# Designing a minibinder against a Burkholderiales carrier domain-containing protein

Target sequence: MSQERFKKVCEAFQSAFGTDPGAIRENSEPGDIPGWDSLGHVRLVAELEQVFGTSFEVDEVMEMEDISAILRLLAAKGY

Starting binder sequence: SIEEERKKALEYVVEILVRYIIKTNRRKGWSVDIEVEERENDETGGPEFVIKVKIYDENGDLVKTEEFKVFFDDDGNQVVLEGETVYN

All structures and binding outcomes described here were computed, and none was measured.

## The first helix and its polar partners

The first candidate changed binder isoleucine 21 to threonine and aspartate 74 to lysine. Ile21, in the first helix, grazed target Ser38, while loop residue Asp74 made no lasting contact. The modelled interface improved, and this became the parent sequence. Thr21 hydrogen-bonded to target Ser38 and Lys74 stayed unengaged, suggesting that pairing two hydroxyls helped.

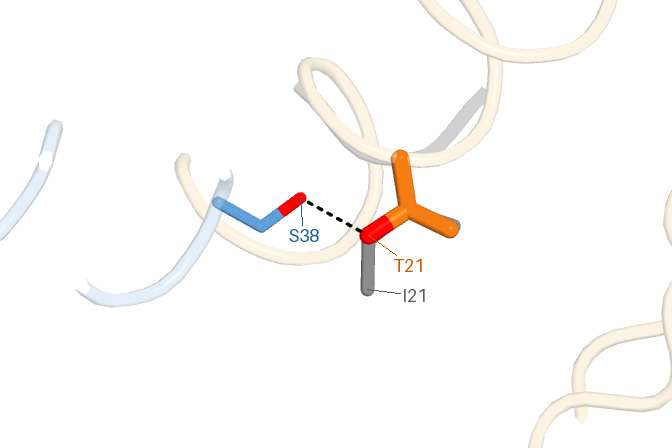
Isoleucine 21 (gray) to threonine (orange), beside target Ser38 (blue). Here and below, any dashes link polar atoms that lie close in one sampled model; the text counts only contacts that most of the models share.

Next came tyrosine 12 to arginine and threonine 24 to glutamine. Tyr12 touched target Val58 and hydrogen-bonded to the target's Phe56 backbone; Thr24 had no stable partner. The pair was predicted to be advantageous and was carried forward. Gln24 remained free, while Arg12 kept the backbone bond and added a salt bridge to target Glu49, a plausible source of the gain.

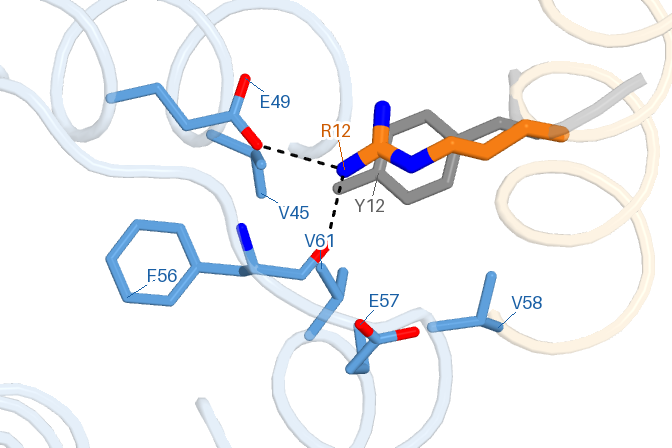
Tyrosine 12 to arginine, near target Glu49, Phe56 and Val58.

Tyrosine 20 to arginine was combined with arginine 27 to valine. Tyr20 lay against target Asp37, Ser38, His41 and Met62, and Arg27 paired with target Glu29. The calculation strongly disfavored this candidate. Arg20 retained all but the Asp37 contact, and Val27 found no partner. Losing either the ring or the salt bridge could have been responsible.

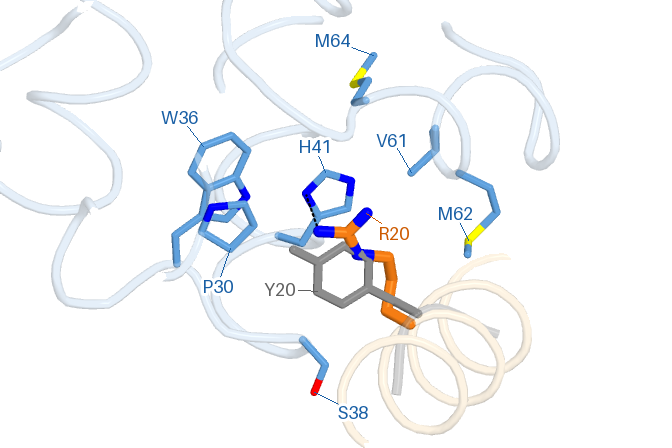
Tyrosine 20 to arginine, near target Ser38, His41 and Met62.

## The helix and the neighboring strands

Another candidate changed arginine 12 to isoleucine, arginine 19 to leucine and, in the fourth strand, glutamate 82 to phenylalanine. The arginines formed salt bridges with target Glu49 and Asp59 respectively; Glu82 brushed target Leu39. Binding was predicted to be much weaker. Phe82 settled against that leucine, but apparently could not compensate for the loss of both bridges.

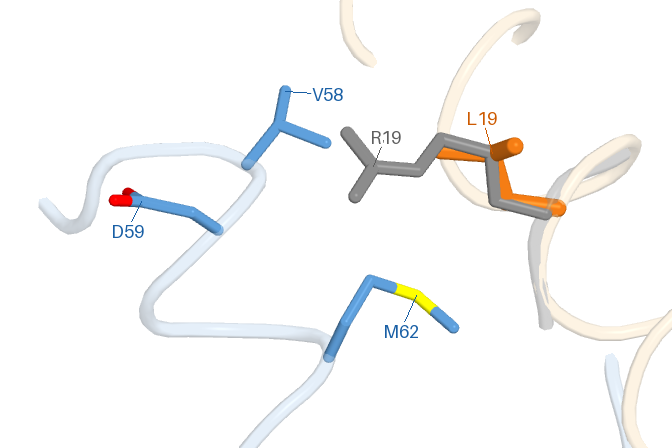
Arginine 19 to leucine, beside target Val58, Asp59 and Met62.

Glutamine 24 to isoleucine accompanied phenylalanine 68 to leucine. Gln24 was unengaged, whereas Phe68, in the third strand, rested on target Leu39. The modelled interface deteriorated. Ile24 reached target Pro30, but Leu68 lost its hold, perhaps because the smaller side chain could not span the gap.

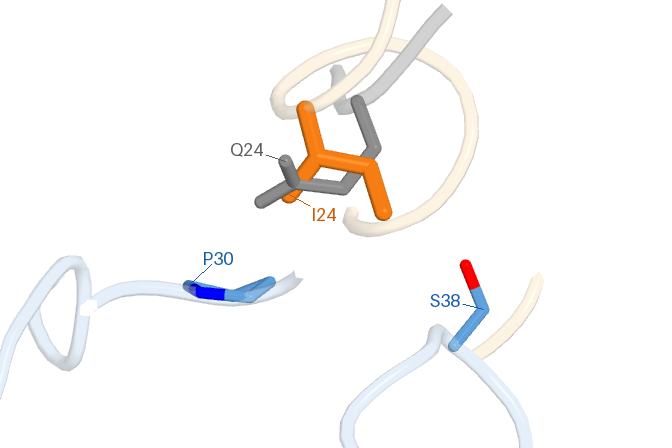
Glutamine 24 to isoleucine, near target Pro30 and Ser38.

Tyrosine 20 to asparagine was paired with leucine 81 to aspartate. Tyr20 covered the patch around target His41; Leu81, in the fourth strand, contacted target Val42 and Arg43, with a backbone hydrogen bond to the latter. The changes were expected to reduce affinity greatly. Asn20 hydrogen-bonded to target Ser38 but lost target Asp37 and Met62, and Asp81 disengaged. Both probably gave up useful nonpolar surface.

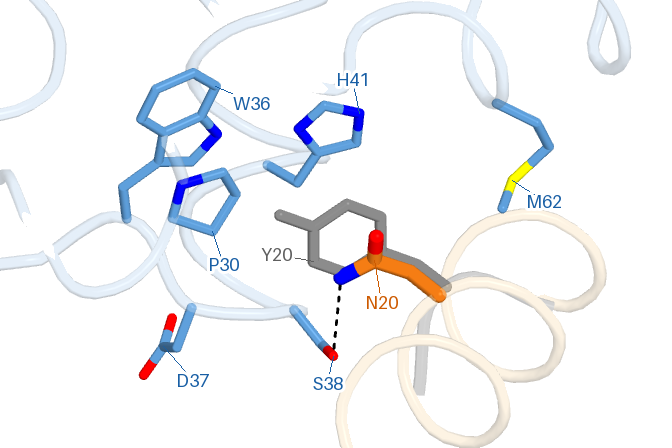
Tyrosine 20 to asparagine, near target Ser38, His41 and Met62.

Within the helix, leucine 17 to isoleucine joined arginine 19 to phenylalanine. Leu17 touched target Ser38, Leu39 and Val42; Arg19 engaged target Val58, Asp59 and Met62. The combination was predicted to be highly damaging. Of those target partners, Ile17 lost Ser38 and Phe19 kept only Met62. An uncharged ring cannot supply a salt bridge, which may explain part of the cost.

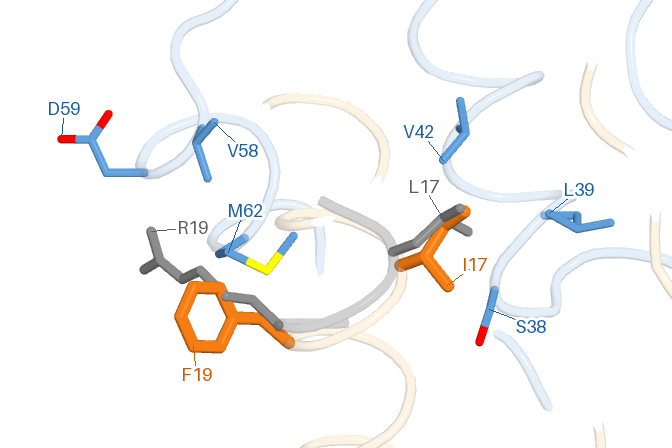
Leucine 17 to isoleucine and arginine 19 to phenylalanine, with target Ser38, Val42, Asp59 and Met62.

Arginine 27 to histidine was then tested with leucine 81 to aspartate. Arg27 paired with target Glu29, and Leu81 met target Val42 and Arg43. This candidate was predicted to bind more weakly. Neither replacement held a steady contact, plausibly because histidine is shorter than arginine and mostly neutral, while aspartate suits a valine neighbor poorly.

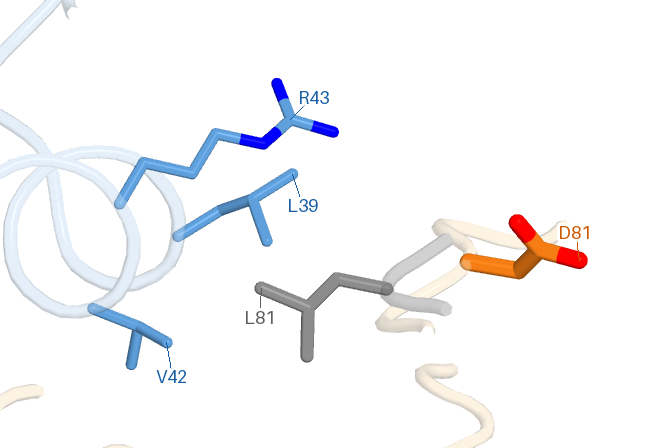
Leucine 81 to aspartate, near target Leu39, Val42 and Arg43.

Glutamate 15 to arginine came with glutamine 24 to glycine. Of these helix residues, only Glu15 had a stable partner, target Val58. The modelled interface deteriorated sharply. Arg15 scarcely reached that valine, and binder Leu17 lost target Leu39. These modest shifts do not readily explain so large an effect, although glycine may have destabilized the helix.

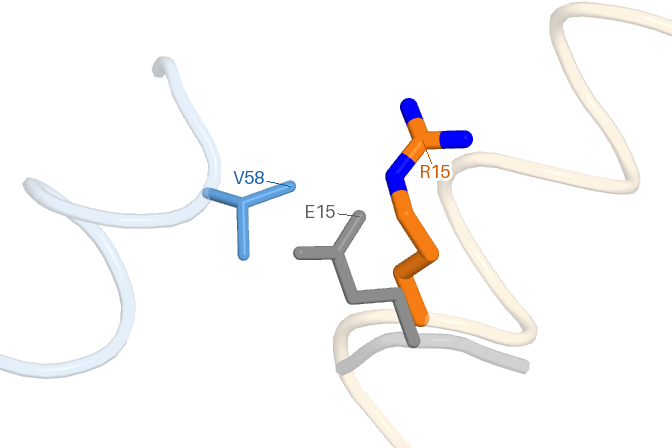
Glutamate 15 to arginine, beside target Val58.

In the fourth strand, leucine 81 to glutamate was combined with glutamate 82 to tyrosine. Leu81 sat against target Val42 and Arg43, while Glu82 skimmed target Leu39. The pair was disfavored by the calculation. Tyr82 contacted that leucine and hydrogen-bonded to target Asp37, but Glu81 surrendered the contacts of Leu81, which seemingly mattered more.

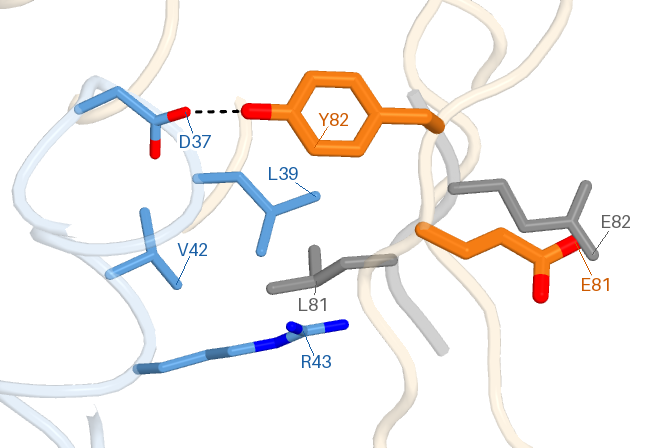
Leucine 81 to glutamate and glutamate 82 to tyrosine, with target Asp37, Leu39, Val42 and Arg43.

Arginine 12 to histidine and leucine 81 to phenylalanine followed. Arg12 bonded to target Glu49 and Phe56, and Leu81 met target Val42 and Arg43. Predicted affinity fell steeply. His12 kept the backbone bond without the salt bridge; Phe81 touched target Leu39 and Val42 but lost target Arg43. The new ring contacts were apparently poor substitutes for these polar links.

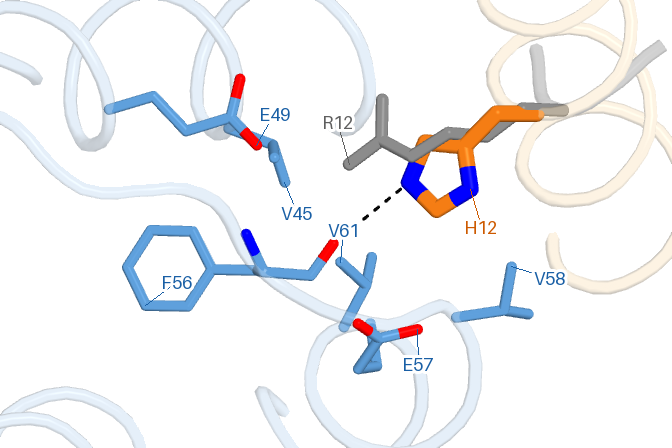
Arginine 12 to histidine, near target Glu49, Phe56, Glu57 and Val58.

## Around target Ser38, Val42 and Val58

The next candidate changed valine 13 to alanine, tyrosine 20 to histidine and valine 32 to alanine. Val13 touched target Val42, Tyr20 spanned target Asp37, Ser38, His41 and Met62, and Val32, in the first strand, had no lasting partner on the target. The candidate was predicted to bind more tightly and became the parent sequence. Ala13 only grazed its former partner, but His20 lay against target Pro30, Ser38 and His41, hydrogen-bonding to the serine. Binder Gln24 also reached target Pro30. A compact polar ring may suit this patch, though its contribution was not isolated.

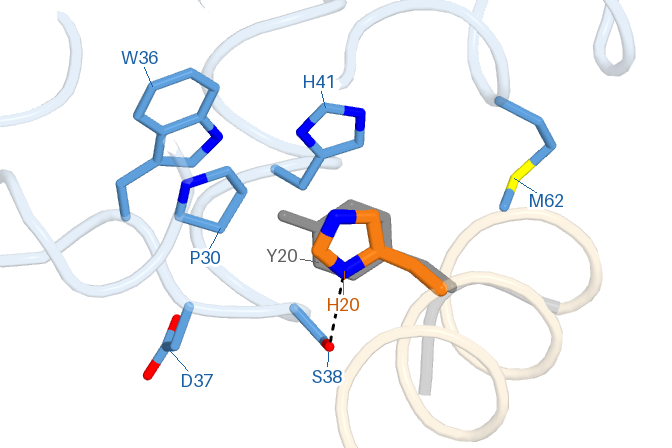
Tyrosine 20 to histidine, near target Pro30, Ser38 and His41.

Arginine 12 to asparagine and glutamate 15 to aspartate shortened two side chains. Arg12 engaged target Glu49 and Phe56, and Glu15 touched target Val58. The changes were expected to reduce affinity. Both replacements contacted that valine, but Asn12 made neither of arginine's bonds, probably for lack of reach and charge.

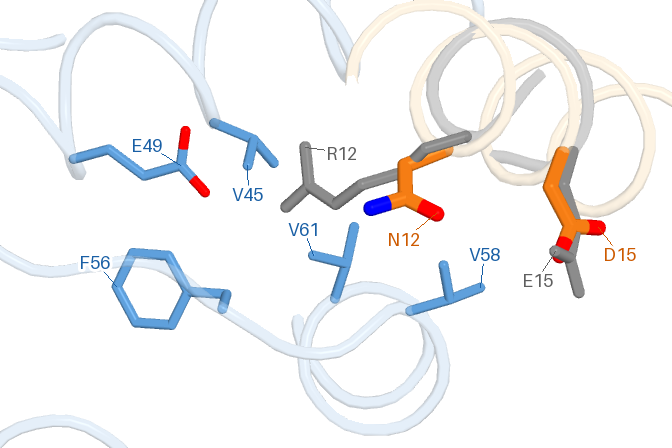
Arginine 12 to asparagine and glutamate 15 to aspartate, with target Glu49, Phe56 and Val58.

Glutamine 24 to threonine, leucine 81 to methionine and glutamate 82 to methionine were made together. Gln24 touched target Pro30, Leu81 engaged target Leu39, Val42 and Arg43, and Glu82 brushed target Leu39. The calculation heavily disfavored the result. All three replacements made only glancing contacts. Binder Val80 took over the backbone bond to target Arg43, suggesting that the strand had shifted to a poorer fit.

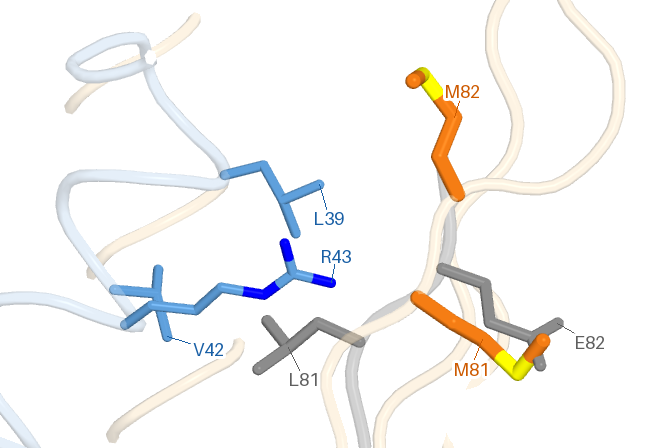
Leucine 81 and glutamate 82 each to methionine, near target Leu39, Val42 and Arg43.

## The middle of the helix and its flanks

Isoleucine 16 to arginine was paired with leucine 17 to arginine. Ile16 nestled among target Val42, Val58 and Val61, and Leu17 met target Ser38 and Leu39. The pair was predicted to be severely damaging. No reliable bound arrangement emerged, so new contacts could not be assigned; burying charge against nonpolar residues was a likely obstacle.

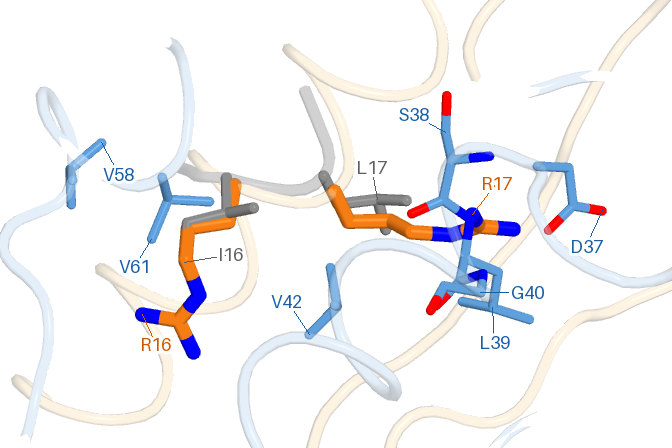
Isoleucine 16 and leucine 17 each to arginine, overlaid on the parent's pose near target Leu39, Val42, Val58 and Val61.

Arginine 19 to leucine returned, now with glycine 83 to alanine in the fourth strand. Arg19 lay along target Val58 and Met62 and paired with target Asp59; Gly83 skimmed target Leu39. The modelled interface deteriorated markedly. Ala83 remained at the fringe, while Leu19 kept only target Met62, making the lost salt bridge and valine contact the likelier explanation.

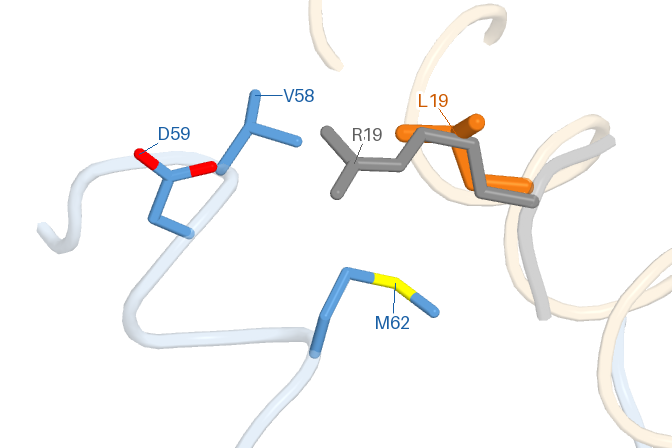
Arginine 19 to leucine, with target Val58, Asp59 and Met62.

Leucine 17 to isoleucine was next combined with lysine 23 to arginine. Leu17 touched target Ser38 and Leu39; Lys23 hydrogen-bonded to the target's Met62 backbone and formed a salt bridge with target Glu65. This candidate was predicted to bind more weakly. Ile17 traded target Ser38 for target Val42, and Arg23 kept its neighbors but lost the bridge. Shape seemed to matter even when chemical character was preserved.

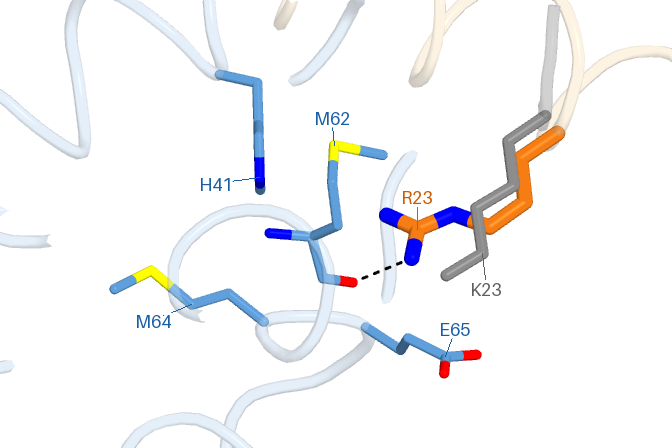
Lysine 23 to arginine, near target Met62 and Glu65.

Arginine 12 to histidine was also tried with isoleucine 16 to tyrosine, altering the partners of target Glu49 and the target's valine cluster respectively. Much weaker binding was predicted. The binder could not be placed with confidence. Tyrosine may have crowded the cluster, while histidine probably forfeited the salt bridge.

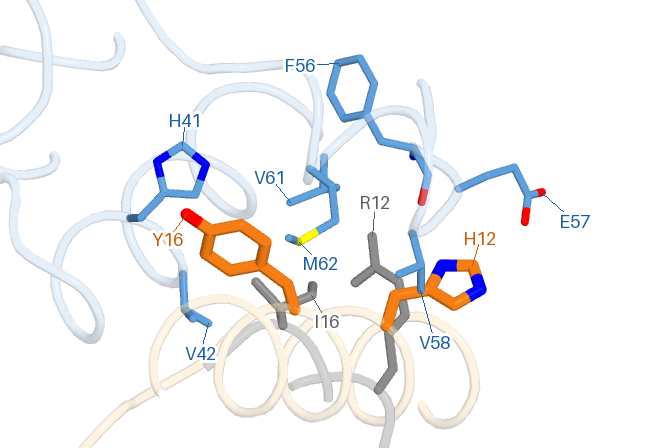
Isoleucine 16 to tyrosine and arginine 12 to histidine, near target Val42, Phe56, Val58 and Val61.

Another candidate changed isoleucine 16 to aspartate, leucine 17 to isoleucine and arginine 19 to proline. The original residues met the target's valine cluster, its Ser38 and Leu39, and the patch around its Asp59, respectively. Affinity was expected to drop greatly, and the modelled placement was unreliable. Aspartate probably put charge against the valines, and proline may have broken the helix.

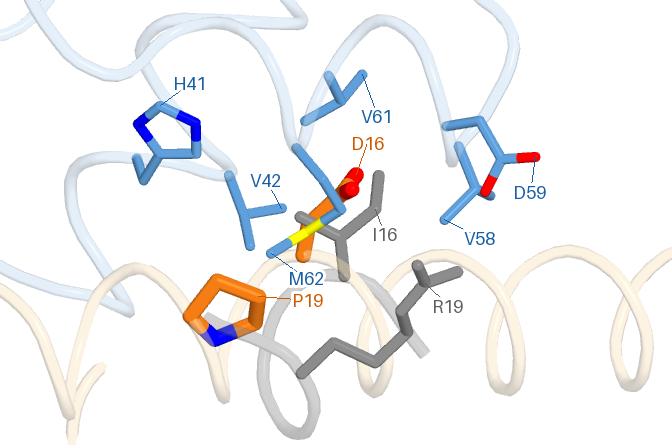
Isoleucine 16 to aspartate and arginine 19 to proline, overlaid on the parent's pose near target Val42, Val58, Asp59 and Val61.

## The whole interface

The best design was the parent sequence carrying Arg12, Ala13, His20, Thr21, Gln24, Ala32 and Lys74. The calculation strongly favored it over the starting binder, and its interface was predicted with confidence.

Final binder sequence: SIEEERKKALERAVEILVRHTIKQNRRKGWSADIEVEERENDETGGPEFVIKVKIYDENGDLVKTEEFKVFFDKDGNQVVLEGETVYN

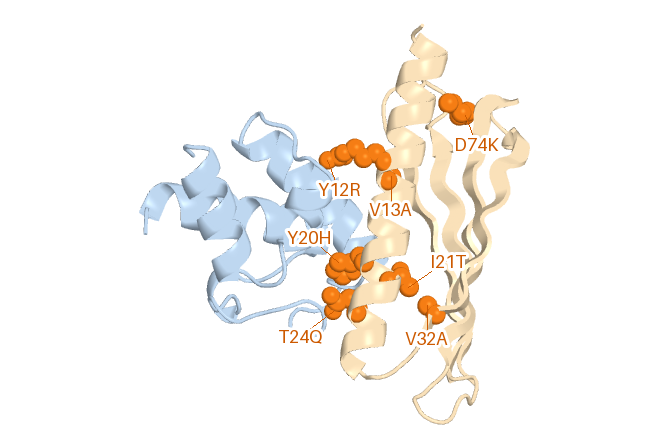
The final complex, with the target pale blue, the binder pale orange and side chains that differ from the start as orange spheres.

The predictions favor a nonpolar center: binder Ile16 among target Val42, Val58 and Val61, and binder Leu17, Phe68 and Leu81 around target Leu39, with the Leu81 backbone bonded to target Arg43. Beside target Ser38, they favor compact hydrogen-bonding residues such as His20 and Thr21. At the rim they favor long, positive side chains, with binder Arg12, Arg19, Lys23 and Arg27 pairing with target Glu49, Asp59, Glu65 and Glu29, respectively.

Because changes always came in groups, individual contributions remain inferences. Taken together, the predictions argue against charge at binder positions 16, 17 and 81, a bulky ring at 16, glycine or proline within the helix, and trading the rim's salt bridges for nonpolar contacts.